# Side-chain replacements in an antibody Fv directed at a glutaredoxin

Target, glutaredoxin from a Spirochaetota bacterium: MEQSTFDINEITYYKSKICPKCIPASRFLKKLKEDYPGVKVNEVEILFHMKVVKEAGIHSIPVIEAAGKRFYKAPTREEFLPLIGIKA

Starting Fv, heavy and light variable domains: VH: QVQLQESGPGLVKPSETLSLTCTVSGYSVSGDVDWGWIRQPPGKGLEWIGSIYSSESTYYNPSLKTRVTISVDTSKNQFSLKLSSVTAADTAVYYCARGQLQEYDGEEVDTGAFGIWGQGTMVTVSS VL: QSALTQPPSASGSPGQSVTISCTGTSSYLFLLNFVSWYQQHPGKAPKLMIYEVSNRPSGVPDRFSGSKSGNTASLTVSGLQAEDEADYYCSSPVSGGRYVFGGGTKLTVL

Backbone model:
């Protein structure tokens, strides 16, 4: 078993429709979901969820969060896959 | 070249509906970008009226929301503003505008600014 | 509701630099990273000068620059020229996909 459905951590992605810098992060997550169909991404459009965004302490976008760690740009697969329970 | 041109009646009677059309050339109104209406009363500042994003989602200034409708006609490459129950306070120059796009990594993305504007059309509300 | 505050006027002499401020109040501080600036000459449509705080669209001279510190965005016009005399508006998207404009600053070239 190369992936465990019991150990996959949730991914939260803070972004906006008006965020050019989000493009690489969005592409990283899109490719990740294509390659690992069991991966789920909770996308948060900041323009419509300001209370959640403030409570989470988000001060810039993009933010990709998994297992309590935040990335402010597209991470490498080497650093990210272990965080969500997938062997690199 | 992308160009925007406002058209519609320059004089509207109180209580009637103000109706304006923005004709877009050089770009599809169905594009993944904001299309906005902004007005400016004589001698005053700019006021955003509303926008339509990607021909689907509409967003309105809360102070005008009950009176405003923005729509798209893709066959004519136009988007339109209707403002109902007008009063003298609605006298203004009305502008249509398109979101500023920035190319990033092979894609064009809306930046949250209005980069292309029509020349504006004066609408007077008077008996 | 104007959540962006600008001084009503600013002035400078030819060749000097002038800075115009745009301050977000309360719930708009997070979104000030999307600040844009518009120049408007009398009888003309607004022209976008700066977007995303500091980016210049093609065709805008580099003597126009933007910055942000805390909840205040700034437009700086260096090497002031007579044609820079105009009204200047800041703008930002806000919660709910809406947009707001500041009240405007009249820049006078002395």

The site combines a loop carrying Lys17 and Ile18, a helix bearing Pro20, Ile23, Pro24 and Arg27, and a largely nonpolar surface that includes Ile46, Leu47, Phe48, Met50, His59 and Ile61. The heavy chain mainly faces Lys17 and the helix, the light chain faces the nonpolar surface, and both reach Ile18.

Antibody residues are marked heavy or light and numbered sequentially along each chain; unmarked residues belong to the target. Each mutant is compared with the parent sequence, the best design up to that point. All structures and binding outcomes here are computed, and none has been measured.

## Heavy p.Gly112Met

This CDR-H3 replacement is predicted to be strongly damaging. Heavy Gly112 only grazes Ile18, and with methionine no reliable complex emerges. There may be no room for a side chain, or the loop may need glycine's backbone freedom.

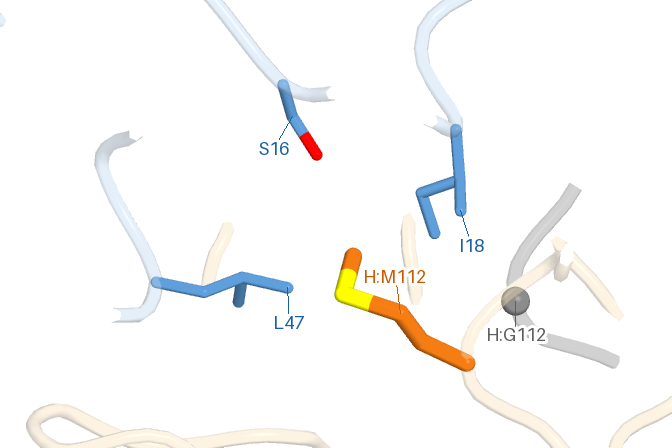
Heavy p.Gly112Met near Ser16, Ile18 and Leu47, with the old side chain in gray, the new one in orange and target residues in blue. Only one of the repeated predictions is pictured each time, with dashes for its possible hydrogen bonds; some don't hold up in repeat predictions, and the text doesn't count them.

## Light p.Asn33Arg

Arginine at this CDR-L1 position is predicted to be damaging. Light Asn33 lies at the fringe of His59, while the mutant cannot be placed with confidence. So faint an original contact does not explain the loss.

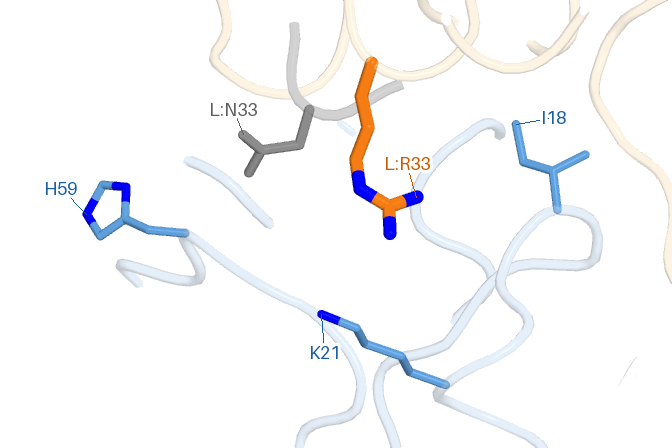
Light p.Asn33Arg with Ile18, Lys21 and His59.

## Heavy p.Tyr104Thr

Shrinking this CDR-H3 side chain is predicted to be advantageous. Heavy Tyr104 spreads across Pro20, Lys21, Ile23 and Pro24, whereas threonine keeps only Pro20 and Ile23. The large ring may fit awkwardly against the helix, so that its extra contact brings no net benefit. Heavy Thr104 enters the parent sequence.

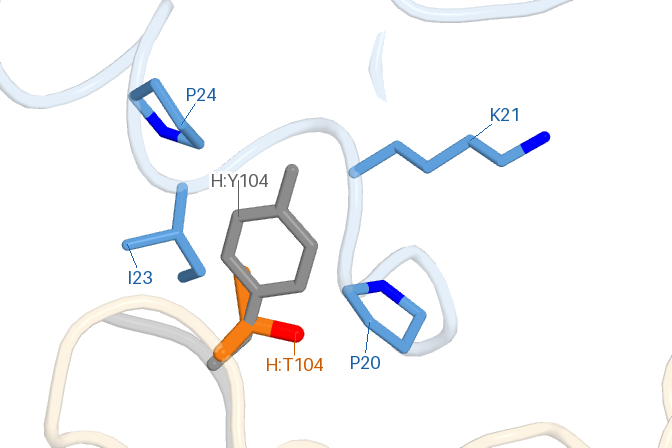
Heavy p.Tyr104Thr beside Pro20, Lys21, Ile23 and Pro24.

## Heavy p.Asp110Asn

The change from acid to amide in CDR-H3 is predicted to be damaging. Both side chains rest against Ile18 and are nearly the same size. The mutant loses a negative charge, but the contacts offer no explanation for the result.

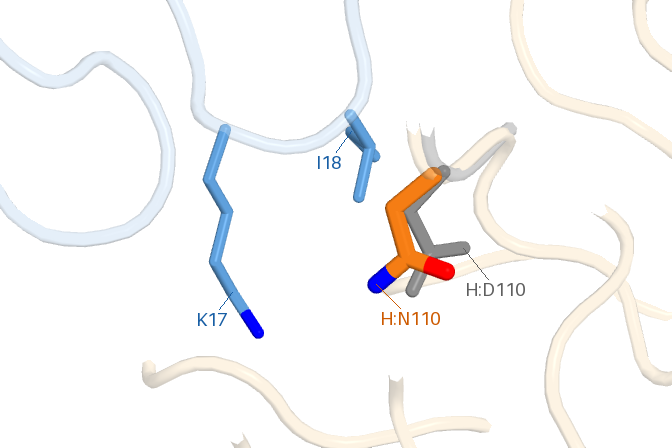
Heavy p.Asp110Asn with Lys17 and Ile18.

## Heavy p.Tyr53Asp and heavy p.Asp110Gln

Together these replacements are predicted to be advantageous. In CDR-H2, heavy Tyr53 lies against Lys17; aspartate instead forms a salt bridge with the lysine's positively charged tip. Heavy Gln110 maintains the contact with Ile18.

The new charge pair is a plausible source of the gain, but neither replacement is tested alone, so credit cannot be divided. Both are carried forward.

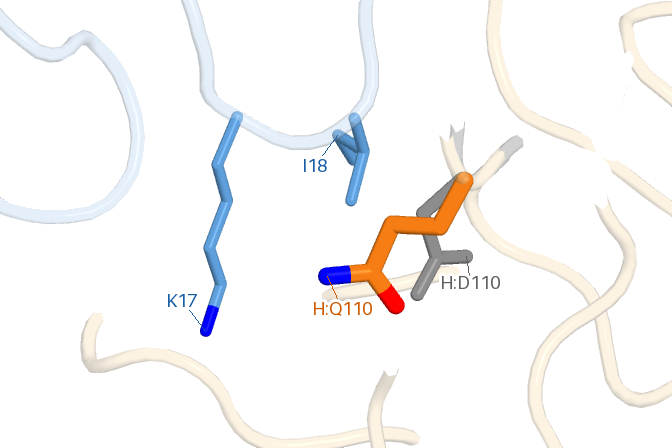
Heavy p.Asp110Gln with Lys17 and Ile18.

## Heavy p.Asp105Gln and heavy p.Gln110Tyr

This double CDR-H3 mutant is predicted to be damaging. Heavy Asp105 holds Arg27 through a salt bridge and a backbone hydrogen bond. Glutamine keeps the backbone bond, trades the salt bridge for a neutral hydrogen bond and touches Pro24. Heavy Tyr110 still meets Ile18. Either replacement could be responsible, and neither is kept.

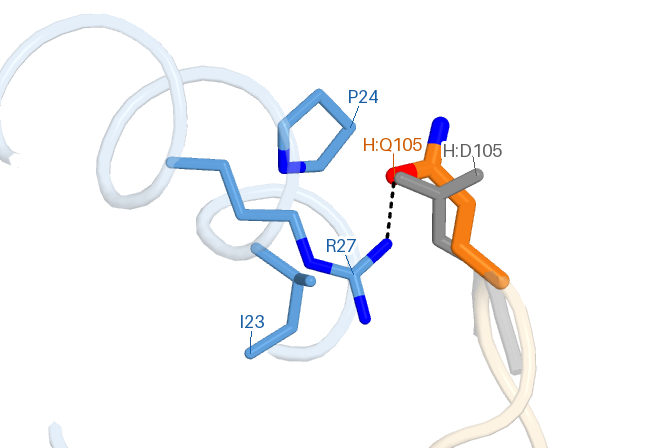
Heavy p.Asp105Gln beside Ile23, Pro24 and Arg27.

## Heavy p.Asp53Glu

Lengthening the CDR-H2 acid by one methylene group is predicted to be damaging. The salt bridge with Lys17 survives, so charge alone does not account for the preference. Aspartate may reach the lysine with better geometry or with less flexibility to give up.

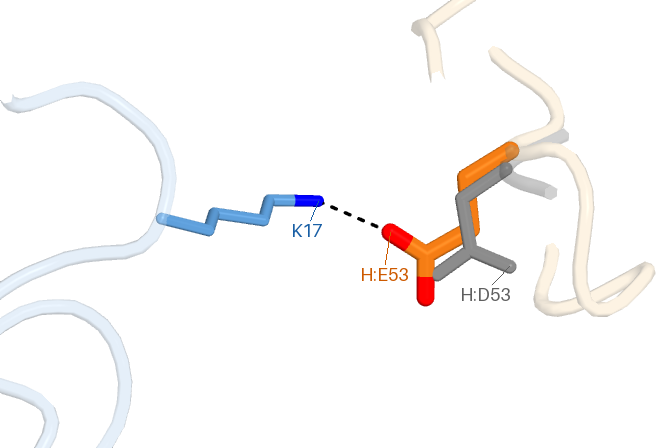
Heavy p.Asp53Glu with Lys17.

## Heavy p.Gln110Tyr

On its own, this replacement is predicted to be damaging. Tyrosine contacts Ile18 just as glutamine does, and its bulk finds no new partner. The ring may be a poor fit, although size cannot be the whole story given the earlier result with asparagine. The loss in the double mutant with heavy Gln105 therefore need not come from the missing salt bridge.

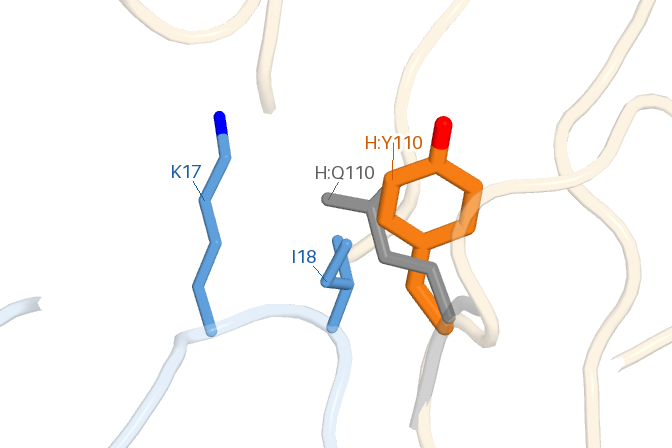
Heavy p.Gln110Tyr with Lys17 and Ile18.

## Heavy p.Thr104Glu

Glutamate is predicted to be tolerated, leaving the design about level with the parent sequence. Like threonine, it touches Pro20 and Ile23, and its charge gains no salt bridge. The position appears to accept different polar side chains less bulky than tyrosine. With no clear gain, threonine stays.

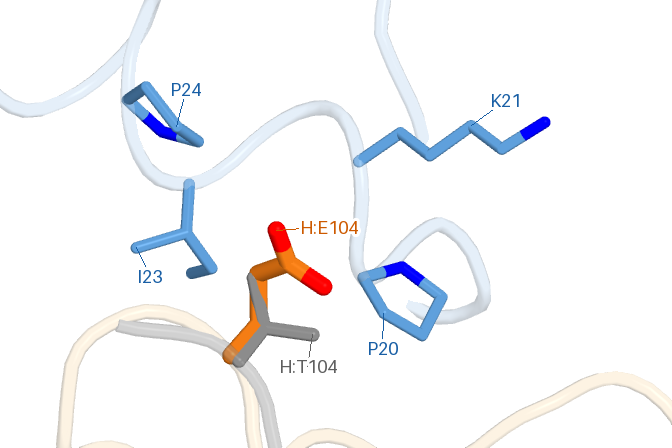
Heavy p.Thr104Glu beside Pro20, Lys21, Ile23 and Pro24.

## Heavy p.Asp105Tyr and light p.Pro93Asp

The combination is predicted to be strongly damaging. In the parent sequence, heavy Asp105 pairs with Arg27 and light Pro93, in CDR-L3, sits against Ile18. The mutant yields no dependable arrangement on the target. Placing a charge beside isoleucine could be costly, as could putting a ring in place of the acid, but the effects cannot be separated.

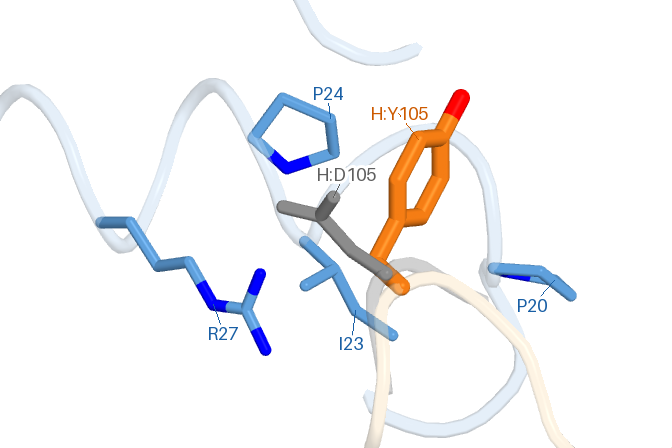
Heavy p.Asp105Tyr with Pro20, Ile23, Pro24 and Arg27.

## Heavy p.Asp34Pro

Proline in this part of CDR-H1 is predicted to be damaging. Heavy Asp34 forms a salt bridge with Lys17, whereas proline makes no persistent contact with the target. Losing the charge pair is a likely cause, though proline may also distort the backbone.

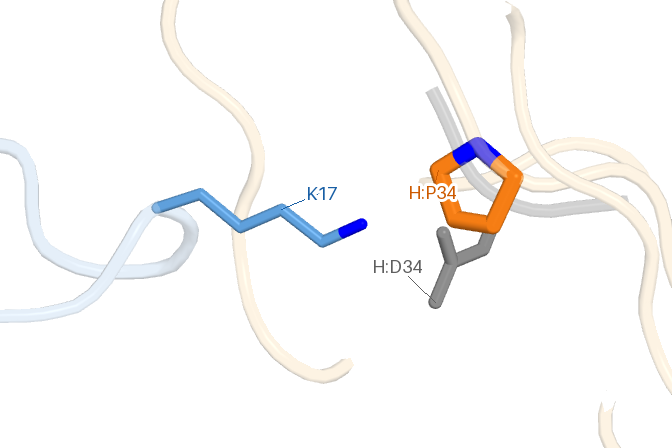
Heavy p.Asp34Pro with Lys17.

## Light p.Pro93Met

Although it remains nonpolar, this replacement is predicted to be strongly damaging. Methionine preserves the contact with Ile18, so the identity of the partner explains little. Proline's compact ring may hold CDR-L3 in a useful shape, an inference that also fits the mutant containing light Asp93.

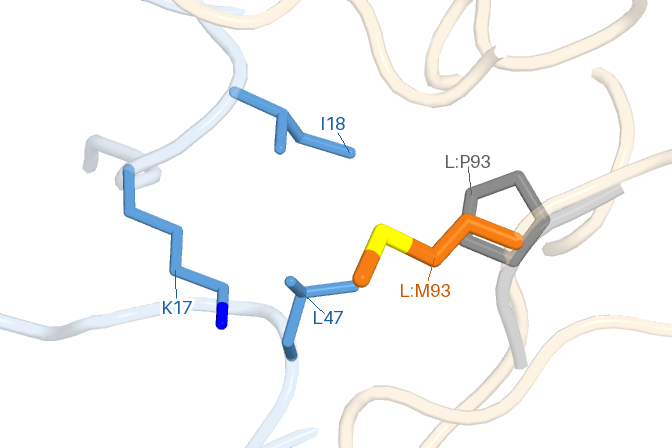
Light p.Pro93Met near Lys17, Ile18 and Leu47.

## Light p.Phe34Pro and light p.Gly97Pro

Introducing both prolines is predicted to be strongly damaging. In CDR-L1, light Phe34 spans Ile18 and Ile61, but proline reaches only Ile18. In CDR-L3, light Pro97 presses against Leu47 and Phe48, which glycine merely skims. Light Leu32 also gains contact with Ile46, and light Glu52 with Pro20.

These additions evidently do not compensate. The missing aromatic ring or backbone strain in either loop may be to blame.

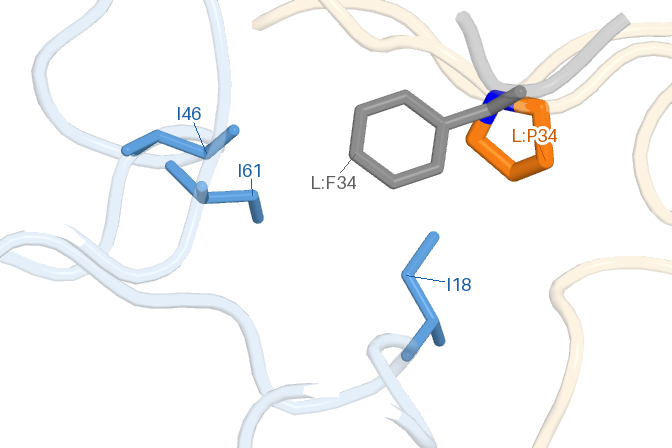
Light p.Phe34Pro with Ile18, Ile46 and Ile61.

## Light p.Leu32Phe

This CDR-L1 replacement is predicted to be advantageous. Light Leu32 has no lasting contact with the target, whereas phenylalanine settles among Ile46, Val53, Ile58, His59, Ser60 and Ile61. Light Tyr28 also comes into contact with Ile58. The broad, flat ring probably buries nonpolar surface that leucine leaves unused. Light Phe32 joins the parent sequence.

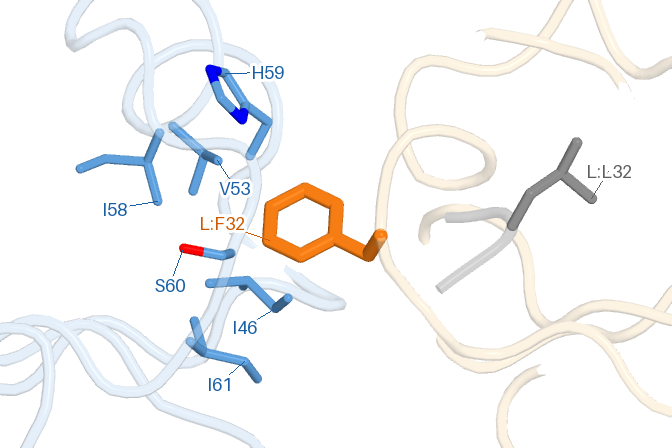
Light p.Leu32Phe among Ile46, Val53, Ile58, His59, Ser60 and Ile61, with the old binder laid onto the new pose.

## Heavy p.Asp105Leu

Exchanging the acid for leucine is predicted to be tolerated, with little change either way. The salt bridge to Arg27 disappears, but the backbone hydrogen bond remains and leucine nestles against Ile23 and Pro24. Nonpolar contact may offset the lost charge pair, which appears dispensable. The parent sequence retains aspartate.

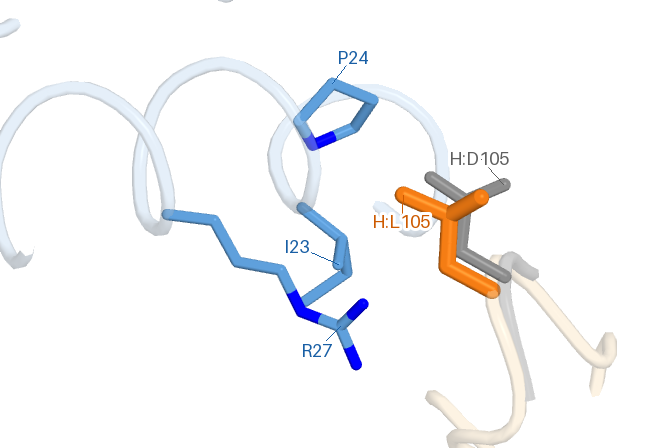
Heavy p.Asp105Leu beside Ile23, Pro24 and Arg27.

## Light p.Leu31Ile

Swapping these isomers in CDR-L1 is predicted to be strongly damaging. Both touch His59, but in the mutant light Tyr28 loses its contact with Ile58. Isoleucine branches closer to the backbone and may shift the loop, disturbing residues beyond the one replaced.

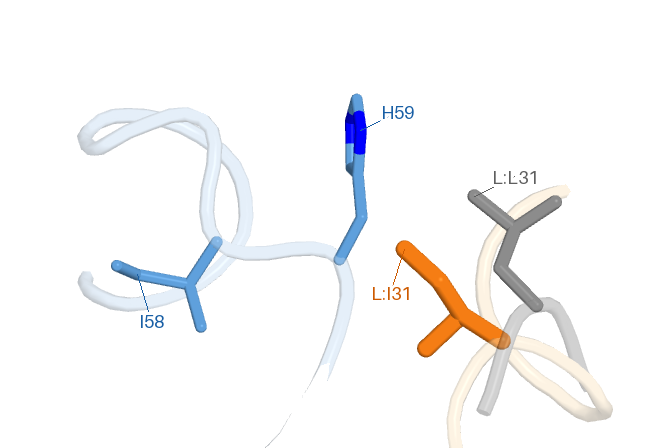
Light p.Leu31Ile with Ile58 and His59.

## The resulting Fv

The best design carries heavy p.Tyr53Asp, p.Tyr104Thr and p.Asp110Gln, together with light p.Leu32Phe. It is predicted to bind far better than the starting Fv, and its interface is modelled with confidence.

Final sequence: VH: QVQLQESGPGLVKPSETLSLTCTVSGYSVSGDVDWGWIRQPPGKGLEWIGSIDSSESTYYNPSLKTRVTISVDTSKNQFSLKLSSVTAADTAVYYCARGQLQETDGEEVQTGAFGIWGQGTMVTVSS VL: QSALTQPPSASGSPGQSVTISCTGTSSYLFLFNFVSWYQQHPGKAPKLMIYEVSNRPSGVPDRFSGSKSGNTASLTVSGLQAEDEADYYCSSPVSGGRYVFGGGTKLTVL

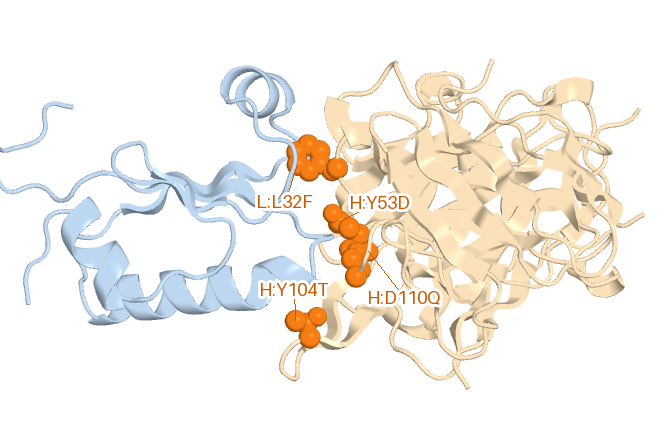
The final complex, with the target in pale blue, the binder in pale orange and side chains that differ from the start as orange spheres.

## What the target asks of a binder

At Lys17, the predictions favor short acids, supplied by heavy Asp34 and Asp53. Along the helix, they favor threonine or glutamate over tyrosine at heavy 104, beside Pro20 and Ile23, a surface also covered by heavy Val109. Heavy Asp105 and Glu107 pair with Arg27, although leucine serves about equally well at heavy 105 with the backbone hydrogen bond intact.

On the nonpolar surface, they favor an aromatic ring at light 32, supported by light Tyr28, Leu29 and Leu31. Light Phe34, light Pro93 and heavy Gln110 surround Ile18. Heavy Tyr59 meets Phe48, and light Gly96 makes a backbone hydrogen bond with Leu47, though neither position is varied here.

The predictions argue against methionine at heavy 112 or light 93, asparagine or tyrosine at heavy 110, glutamate at heavy 53, arginine at light 33 and isoleucine at light 31. They also disfavor proline at heavy 34 and the paired prolines at light 34 and 97. Throughout, a well-fitted side chain on an undisturbed loop appears to matter more than added contact alone.